# Mutations in a minibinder against bacterial gamma-glutamylcyclotransferase

The target was a bacterial gamma-glutamylcyclotransferase.

Target sequence: MTSEPNVIFTYGTLRPDLGDRPEAHAFRASATHLGPASFQGKLYAISWYPGVVDSTDPSDRVTGDLYEIGTGPDFFEKLDTYEGCAPPWPEPYEYIRAIRDVTFNGRTESAWIYLFNWPITNQTCIESGDFANHTPRSR

Starting binder sequence: MSKEELFDEMFAELRKYWLKTHGPVPFDIDNEEDREEILEFLKEKFGEELAEEFLEYLYDFPGYR

The predicted pose of the binder on its target:
Amino acid sequence: MTSEPNVIFTYGTLRPDLGDRPEAHAFRASATHLGPASFQGKLYAISWYPGVVDSTDPSDRVTGDLYEIGTGPDFFEKLDTYEGCAPPWPEPYEYIRAIRDVTFNGRTESAWIYLFNWPITNQTCIESGDFANHTPRSR
Amino acid sequence: MSKEELFDEMFAELRKYWLKTHGPVPFDIDNEEDREEILEFLKEKFGEELAEEFLEYLYDFPGYR
């Protein structure tokens, strides 16, 4: 039996004040914001939405926020469906929910994270690592 | 069904189509070629007006992470 973390690392529109959709508000109402954190990985503009992959280079940092997860019995069931990494979505899922170390208040914390699960081909790396400062492409 | 429920169905159908046709490669609605292919698929399956409304919804759908 492994101890599972009670926190989730967010790097996109679930972060505070980054998105106004009802789904983001529902997440934030059911979870407790803990503060800014960072993850060793690369942030991509997958399309109009972000995705993160692992990196072995310590200089690759993704800016995000930690939340303590909600206590409801279906917290992840709902979130996984929203994120497209559970049925009825087709496999292989675009994202997987995984456990990774993040840096929070100068310490290493174990956290849940949604990682991009498809190959990176021609997606743009967001060099800053911070989706909040990303300028969307023209439409 | 509600408009939101209809758009969710359209998204799921688009995802299935795209995965079957292109494999695990994300579509990019800012890419003209992808957008044209997506629009053609949606028009065929759901009609022109709804297809165009869905693309506007998709641009505003922040949805992730």

All structures and binding outcomes described here were computed rather than measured.

## R15E+P24G+Y64F

In the starting binder, Arg15 lay against target Trp89 and formed a salt bridge with target Glu94. Binder Pro24 touched target Trp118 and Pro119, while binder Tyr64 contacted target Thr13 and Tyr49. The mutant was disfavored by the calculation, and the starting design was kept. No reliable binding pose emerged. Repulsion from target Glu94 or a more flexible loop may have contributed, but the mutations could not be separated.

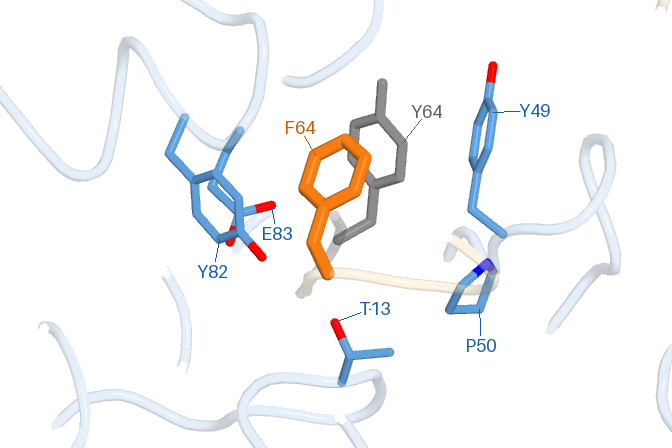
Y64F near target Thr13, Tyr49 and Tyr82, with the old side chain gray, the new one orange and target residues blue. Each close-up shows one of several predicted models, with close polar atoms joined by dashes; the text counts only contacts that most of the models share.

## A12I+Y57E

Binder Ala12, in the first helix, grazed target Trp89, and binder Tyr57, in the third, grazed target Arg21. Predicted affinity rose sharply, making this mutant the best design so far. Ile12 packed against target Pro88 and Trp89, whereas Glu57 found no stable partner. Binder Arg15 also gained contacts with target Pro90 and Trp118. Better coverage of these nonpolar rings was the likely benefit, although neither mutation was tested alone.

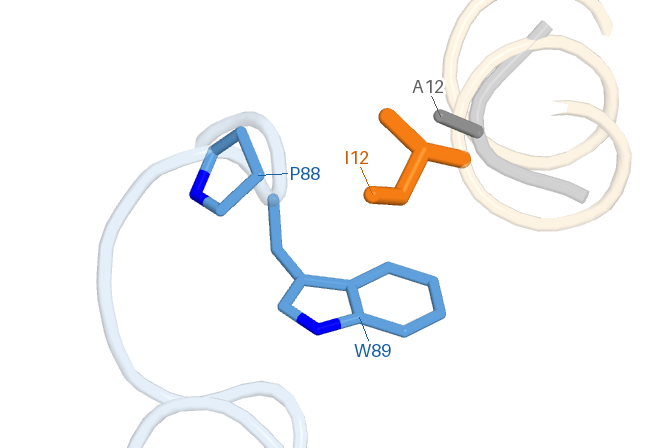
A12I beside target Pro88 and Trp89.

## R15Y+F61Q

Binder Arg15 now touched target Trp89, Pro90, Trp118 and Glu94, and binder Phe61, in the C-terminal loop, packed and hydrogen-bonded with target Trp48. The pair of mutations was computed to be unfavorable and was dropped. Tyr15 retained the packing and hydrogen-bonded to target Tyr49 and Glu94, but Gln61 only brushed target Arg21 and Trp48. Either the bulkier ring at position 15 or the reduced contact at 61 could have been responsible.

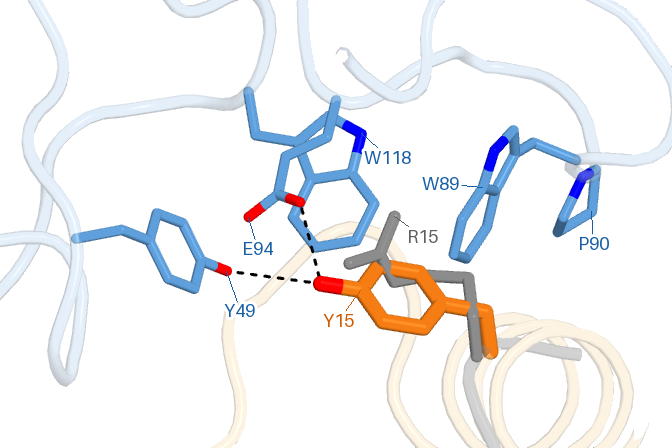
R15Y among target Tyr49, Trp89, Pro90, Glu94 and Trp118.

## R35Y

Binder Arg35, in the second helix, had no lasting contact with the target. Predicted affinity stayed about level, and the mutation was not retained. Tyr35 only just reached target Arg139, suggesting that this position was too peripheral to matter much.

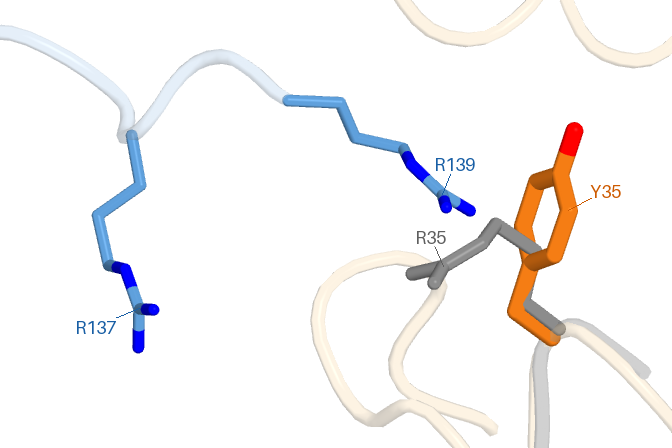
R35Y with target Arg137 and Arg139.

## R15Q+L19I+D30E

Binder Arg15 and Leu19 both rested on target Pro90 and Trp118, and binder Asp30, in the central loop, paired with target Arg137. The calculation neither favored nor disfavored this mutant, which was set aside. Gln15 kept the packing and replaced the salt bridge to target Glu94 with a hydrogen bond. Ile19 preserved its predecessor's contacts, while Glu30 merely skimmed target Ser138. Neither salt bridge appeared essential, though a new one between binder Asp8 and target Arg21 may have compensated.

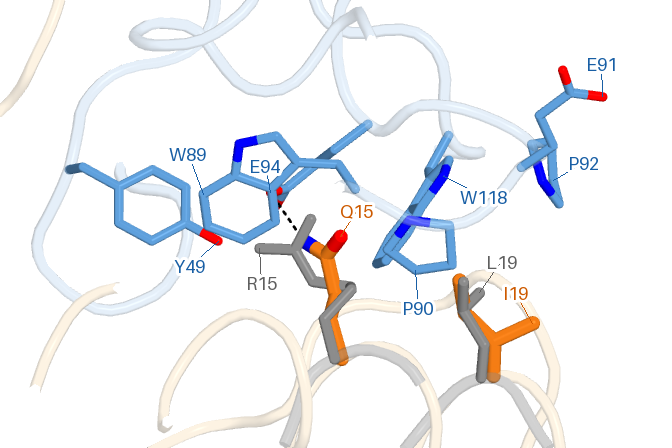
R15Q and L19I near target Trp89, Pro90, Glu94 and Trp118.

## R15T+P26A+L58I

Besides Arg15, paired with target Glu94, this mutant changed binder Pro26, which sat against target Ile46, Phe116 and Trp118, and binder Leu58, which contacted target Trp48. It was expected neither to help nor to hurt and was not kept. Thr15 still touched target Trp89 and Pro90, Ala26 made only light contacts, and Ile58 stayed on target Trp48. Gains elsewhere, including binder Leu19 against target Pro92, possibly offset the losses.

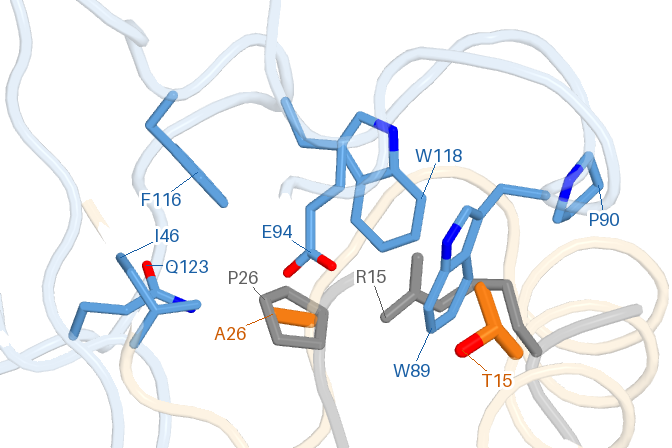
R15T and P26A with target Ile46, Trp89, Pro90, Phe116 and Trp118.

## F61R+G63H

Binder Phe61 lay on target Trp48, and the backbone of binder Gly63 hydrogen-bonded to target Thr13. Predicted affinity changed little, so the best design so far stood. Arg61 came close to the like-charged target Arg21, while His63 packed on target Trp89 and hydrogen-bonded to the backbone of target Tyr82. The histidine's contacts may have balanced the repulsion.

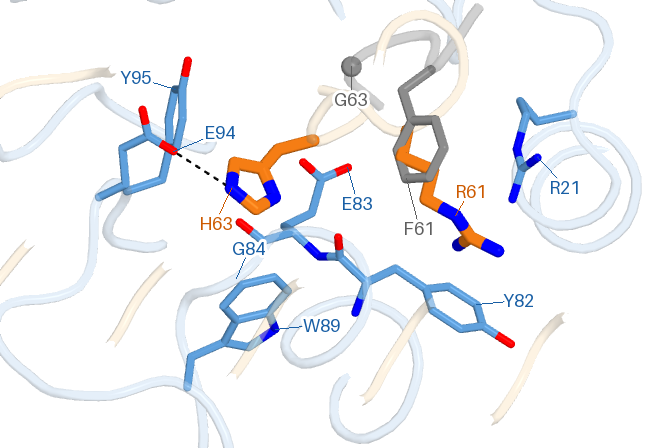
F61R and G63H near target Arg21, Tyr82 and Trp89.

## I12A+L58I

Binder Ile12 covered target Pro88 and Trp89, and binder Leu58 contacted target Trp48. This mutant was strongly disfavored by the calculation and was discarded. Ile58 kept the leucine's contacts, but Ala12 no longer reached target Pro88, and binder Arg15 lost target Pro90 and Trp118. Because L58I had been tolerated in another combination, the smaller side chain at position 12 was the likelier cause.

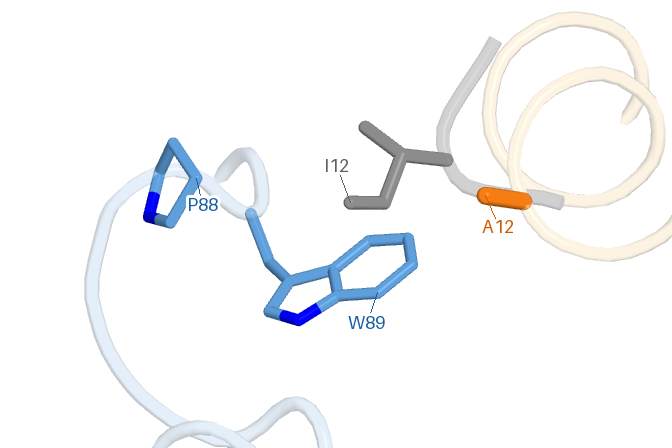
I12A beside target Pro88 and Trp89.

## D30F

Binder Asp30 formed a salt bridge with target Arg137. Replacing it was computed to be favorable, and the mutant became the best design so far. Phe30 packed against target Trp48, Arg137, Ser138 and Arg139. Binder Asp28 took over the pairing with target Arg137, and binder Glu56 paired with target Arg139. Aromatic rings pack well against both tryptophan and arginine, so the mutation probably added buried surface while other acids satisfied the charges.

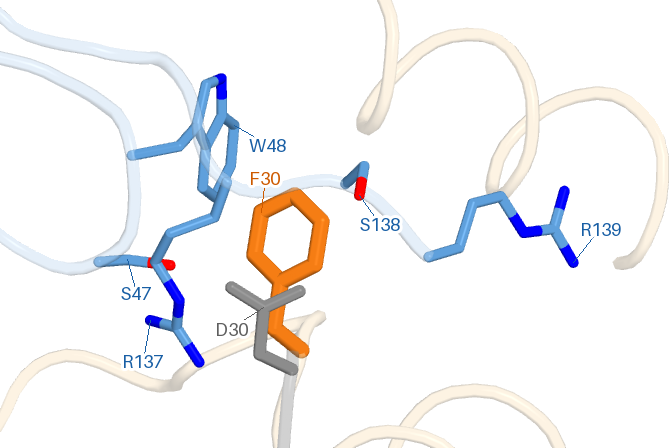
D30F among target Trp48, Arg137, Ser138 and Arg139.

## I29R+F30K+R65G

Binder Ile29 touched target Ser47 and Trp48, next to the newly installed Phe30. Binder Arg65, the last residue, packed against target Tyr11 and Tyr95 and paired with target Glu83. Predicted affinity fell steeply, and the mutant was rejected. Arg29 remained on target Trp48, Lys30 had no stable contact, and Gly65 kept only backbone hydrogen bonds. Lost packing at two sites, together with added positive charge near the target's arginines, plausibly explained the fall.

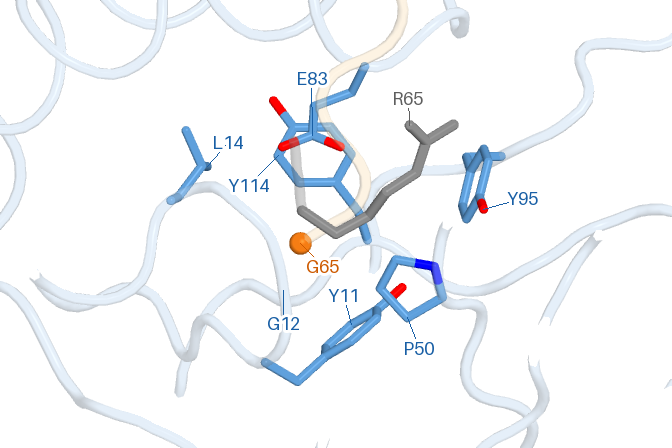
R65G with target Tyr11, Gly12, Glu83 and Tyr95.

## P62T

Binder Pro62 rested against target Thr13 and Arg21. The mutation was expected to hurt binding, so proline stayed. Thr62 made no persistent contact, and a salt bridge that had formed between binder Glu57 and target Arg21 disappeared. The proline ring may have both supplied packing and held the C-terminal loop in shape.

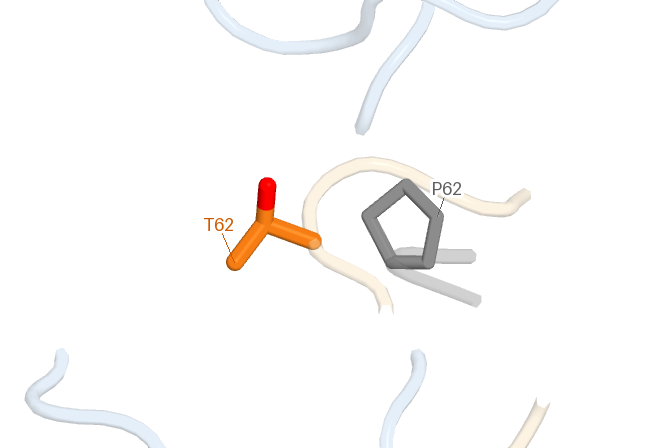
P62T, with the old binder superimposed on the new pose and no target residue near enough to be drawn.

## F27Y+G63S+Y64F

Binder Phe27 packed on target Trp48, and binder Gly63 hydrogen-bonded to target Thr13. Binder Tyr64 touched target Tyr82 and hydrogen-bonded to target Thr13, Arg21 and Glu23. The combination was computed to be roughly neutral and was not adopted. Tyr27 stayed on target Trp48, and Ser63 added contact with target Tyr49. Phe64 lost the bonds to target Arg21 and Glu23 but remained against target Tyr82, suggesting that the tyrosine hydroxyl was dispensable.

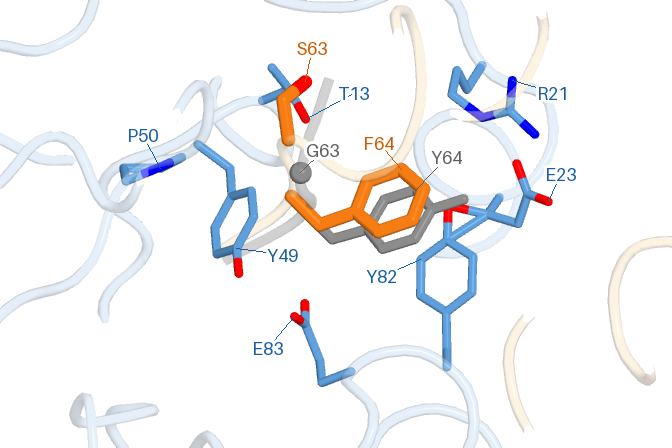
G63S and Y64F near target Thr13, Arg21, Glu23, Tyr49 and Tyr82.

## F27Y

The mutation of binder Phe27, which lay against target Trp48, was next made alone. Predicted affinity barely moved, and phenylalanine was kept. Tyr27 preserved the packing, and its backbone hydrogen-bonded to target Ser47. The added hydroxyl found no partner on the target, so the two rings seemed interchangeable.

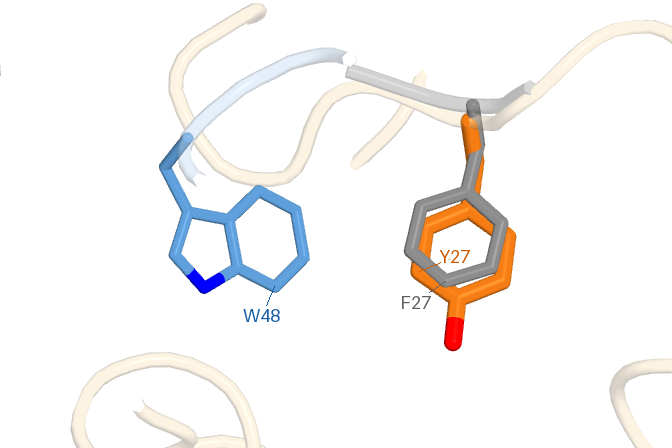
F27Y beside target Trp48.

## D8L+R35Y+Y64L

Binder Asp8, in the first helix, and Arg35 had no consistent target contacts, whereas binder Tyr64 touched target Thr13, Arg21, Glu23 and Tyr82. The calculation favored this mutant, which became the best design so far. Leu8 lightly touched target Thr81 and Trp89, Tyr35 stayed clear of the target, and Leu64 packed only on target Tyr82. The contacts did not explain the gain. R35Y alone had been neutral earlier, which pointed tentatively to one or both leucines.

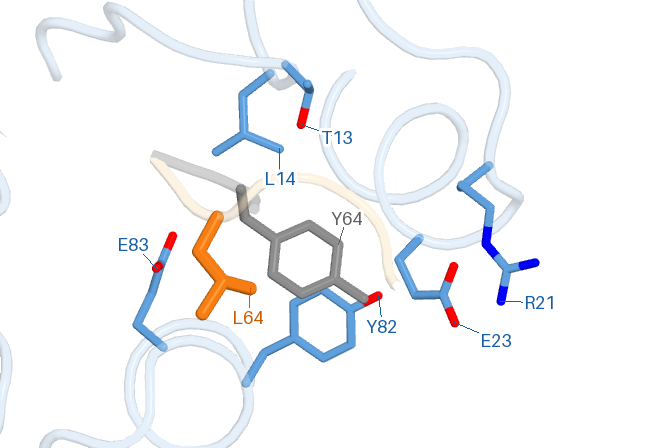
Y64L with target Thr13, Arg21, Glu23 and Tyr82.

## E56R

Binder Glu56, in the third helix, formed a salt bridge with target Arg139. Reversing its charge left predicted affinity essentially unchanged, and glutamate was retained. Arg56 had no steady partner on the target. The lost pair was probably exposed to solvent, where salt bridges often contribute little.

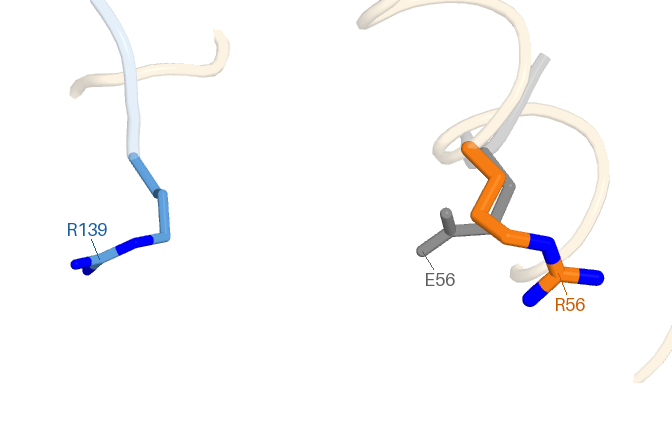
E56R with target Arg139.

## V25I+R65N

Binder Val25 grazed target Trp118, and binder Arg65 contacted target Tyr11, Gly12, Glu83 and Tyr95. The mutations were expected to make little difference and were not carried forward. Ile25 was just as marginal a contact. Asn65 still packed on both target tyrosines and hydrogen-bonded to target Tyr11 and Glu83, so a neutral polar side chain could apparently stand in for arginine.

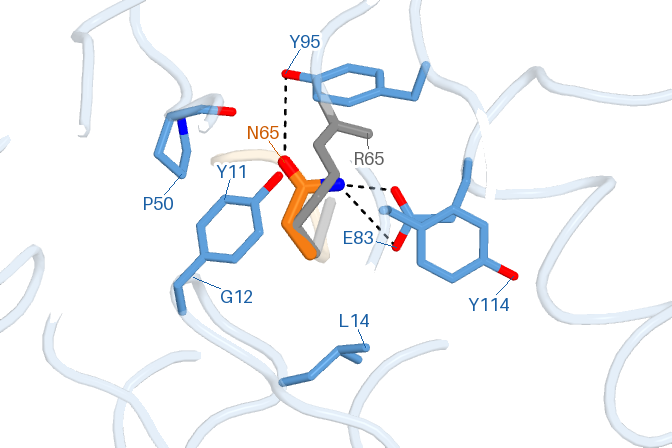
R65N among target Tyr11, Gly12, Glu83 and Tyr95.

## P26V

Binder Pro26 sat against target Ile46, Phe116 and Trp118. Predicted affinity fell with valine, and the mutation was dropped. Val26 touched the same three residues, but binder Pro24 lost contact with target Pro119. Since alanine had been tolerated in an earlier combination, the branched valine may have fitted this loop poorly, rather than proline being indispensable.

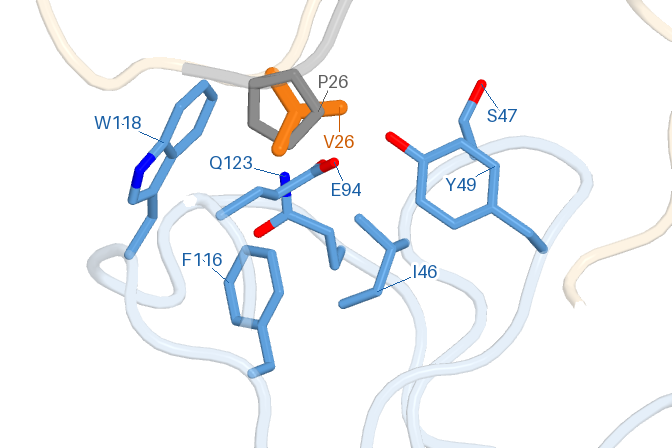
P26V near target Ile46, Phe116 and Trp118.

## F27R+F30M+E56L

Binder Phe27 and Phe30 both packed on target Trp48, with Phe30 also covering target Arg137 through Arg139, and binder Glu56 paired with target Arg139. The mutant was computed to be highly unfavorable and was discarded. Arg27 made only glancing contacts, Met30 kept the arginine-rich stretch but lost target Trp48, and Leu56 had no stable contact. As position 56 had tolerated charge reversal, removing both rings from target Trp48 was the probable cause.

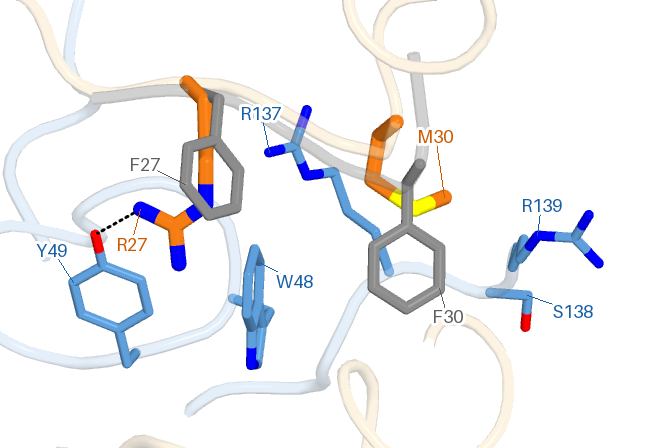
F27R and F30M with target Trp48, Tyr49, Arg137 and Arg139.

## D28Q

Binder Asp28, in the central loop, formed a salt bridge with target Arg137. The calculation disfavored glutamine, so aspartate remained. Gln28 hydrogen-bonded instead to target Ser47 and the backbone of target Ile46. These neutral bonds evidently did not replace the charge pair, which may have mattered more once binder Asp30 was gone.

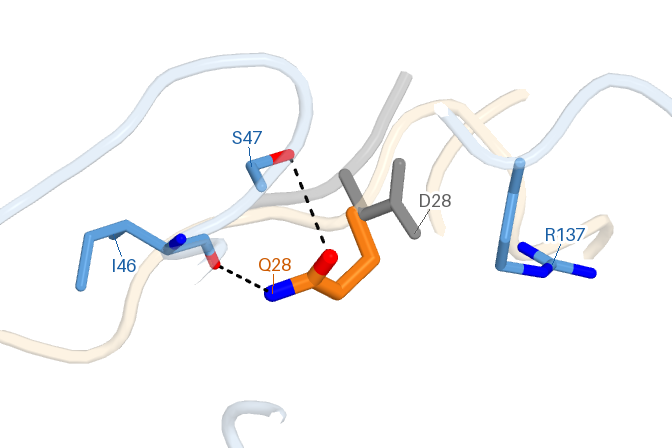
D28Q near target Ile46, Ser47 and Arg137.

## The final design

The best design overall carried D8L+A12I+D30F+R35Y+Y57E+Y64L. Its predicted affinity was far above that of the starting binder, and its interface was modelled with confidence.

Final binder sequence: MSKEELFLEMFIELRKYWLKTHGPVPFDIFNEEDYEEILEFLKEKFGEELAEEFLEELYDFPGLR

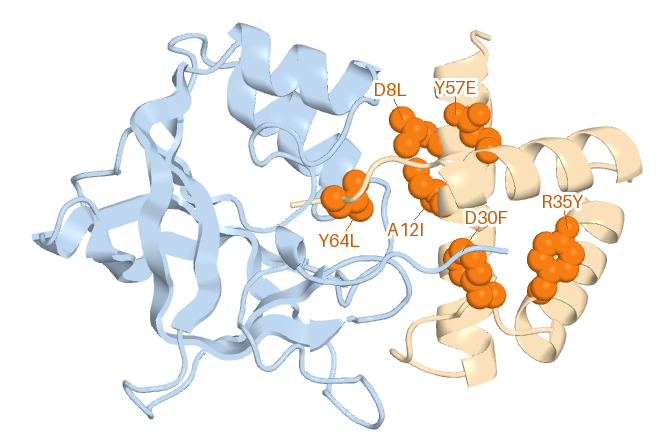
The final complex, with the target pale blue, the binder pale orange and the side chains that differ from the start shown as orange spheres.

## What the predictions favored against this target

The predictions favored nonpolar packing around the target's tryptophans. Target Pro88 and Trp89 were best served by a substantial hydrophobic residue such as isoleucine at binder position 12, while binder positions 15, 19, 24 and 26 lay around target Trp118. Position 15 accepted arginine, glutamine or threonine, and position 26 suited proline better than valine. Target Trp48 favored aromatic rings at binder positions 27 and 30, supported by aliphatic residues at 29 and 58.

Among salt bridges, the best supported joined binder Asp28 to target Arg137, whereas those from binder positions 15, 56 and 65 appeared replaceable. The C-terminal loop favored proline at 62, accommodated leucine at 64 against target Tyr82, and accepted arginine or asparagine at 65 against target Tyr11, Glu83 and Tyr95.

The calculations argued against the single mutations P26V, D28Q and P62T. On the less direct evidence of combined mutations, they also argued against alanine at binder position 12, positive charges in place of the rings at 27 and 30, and stripping the side chain from 65.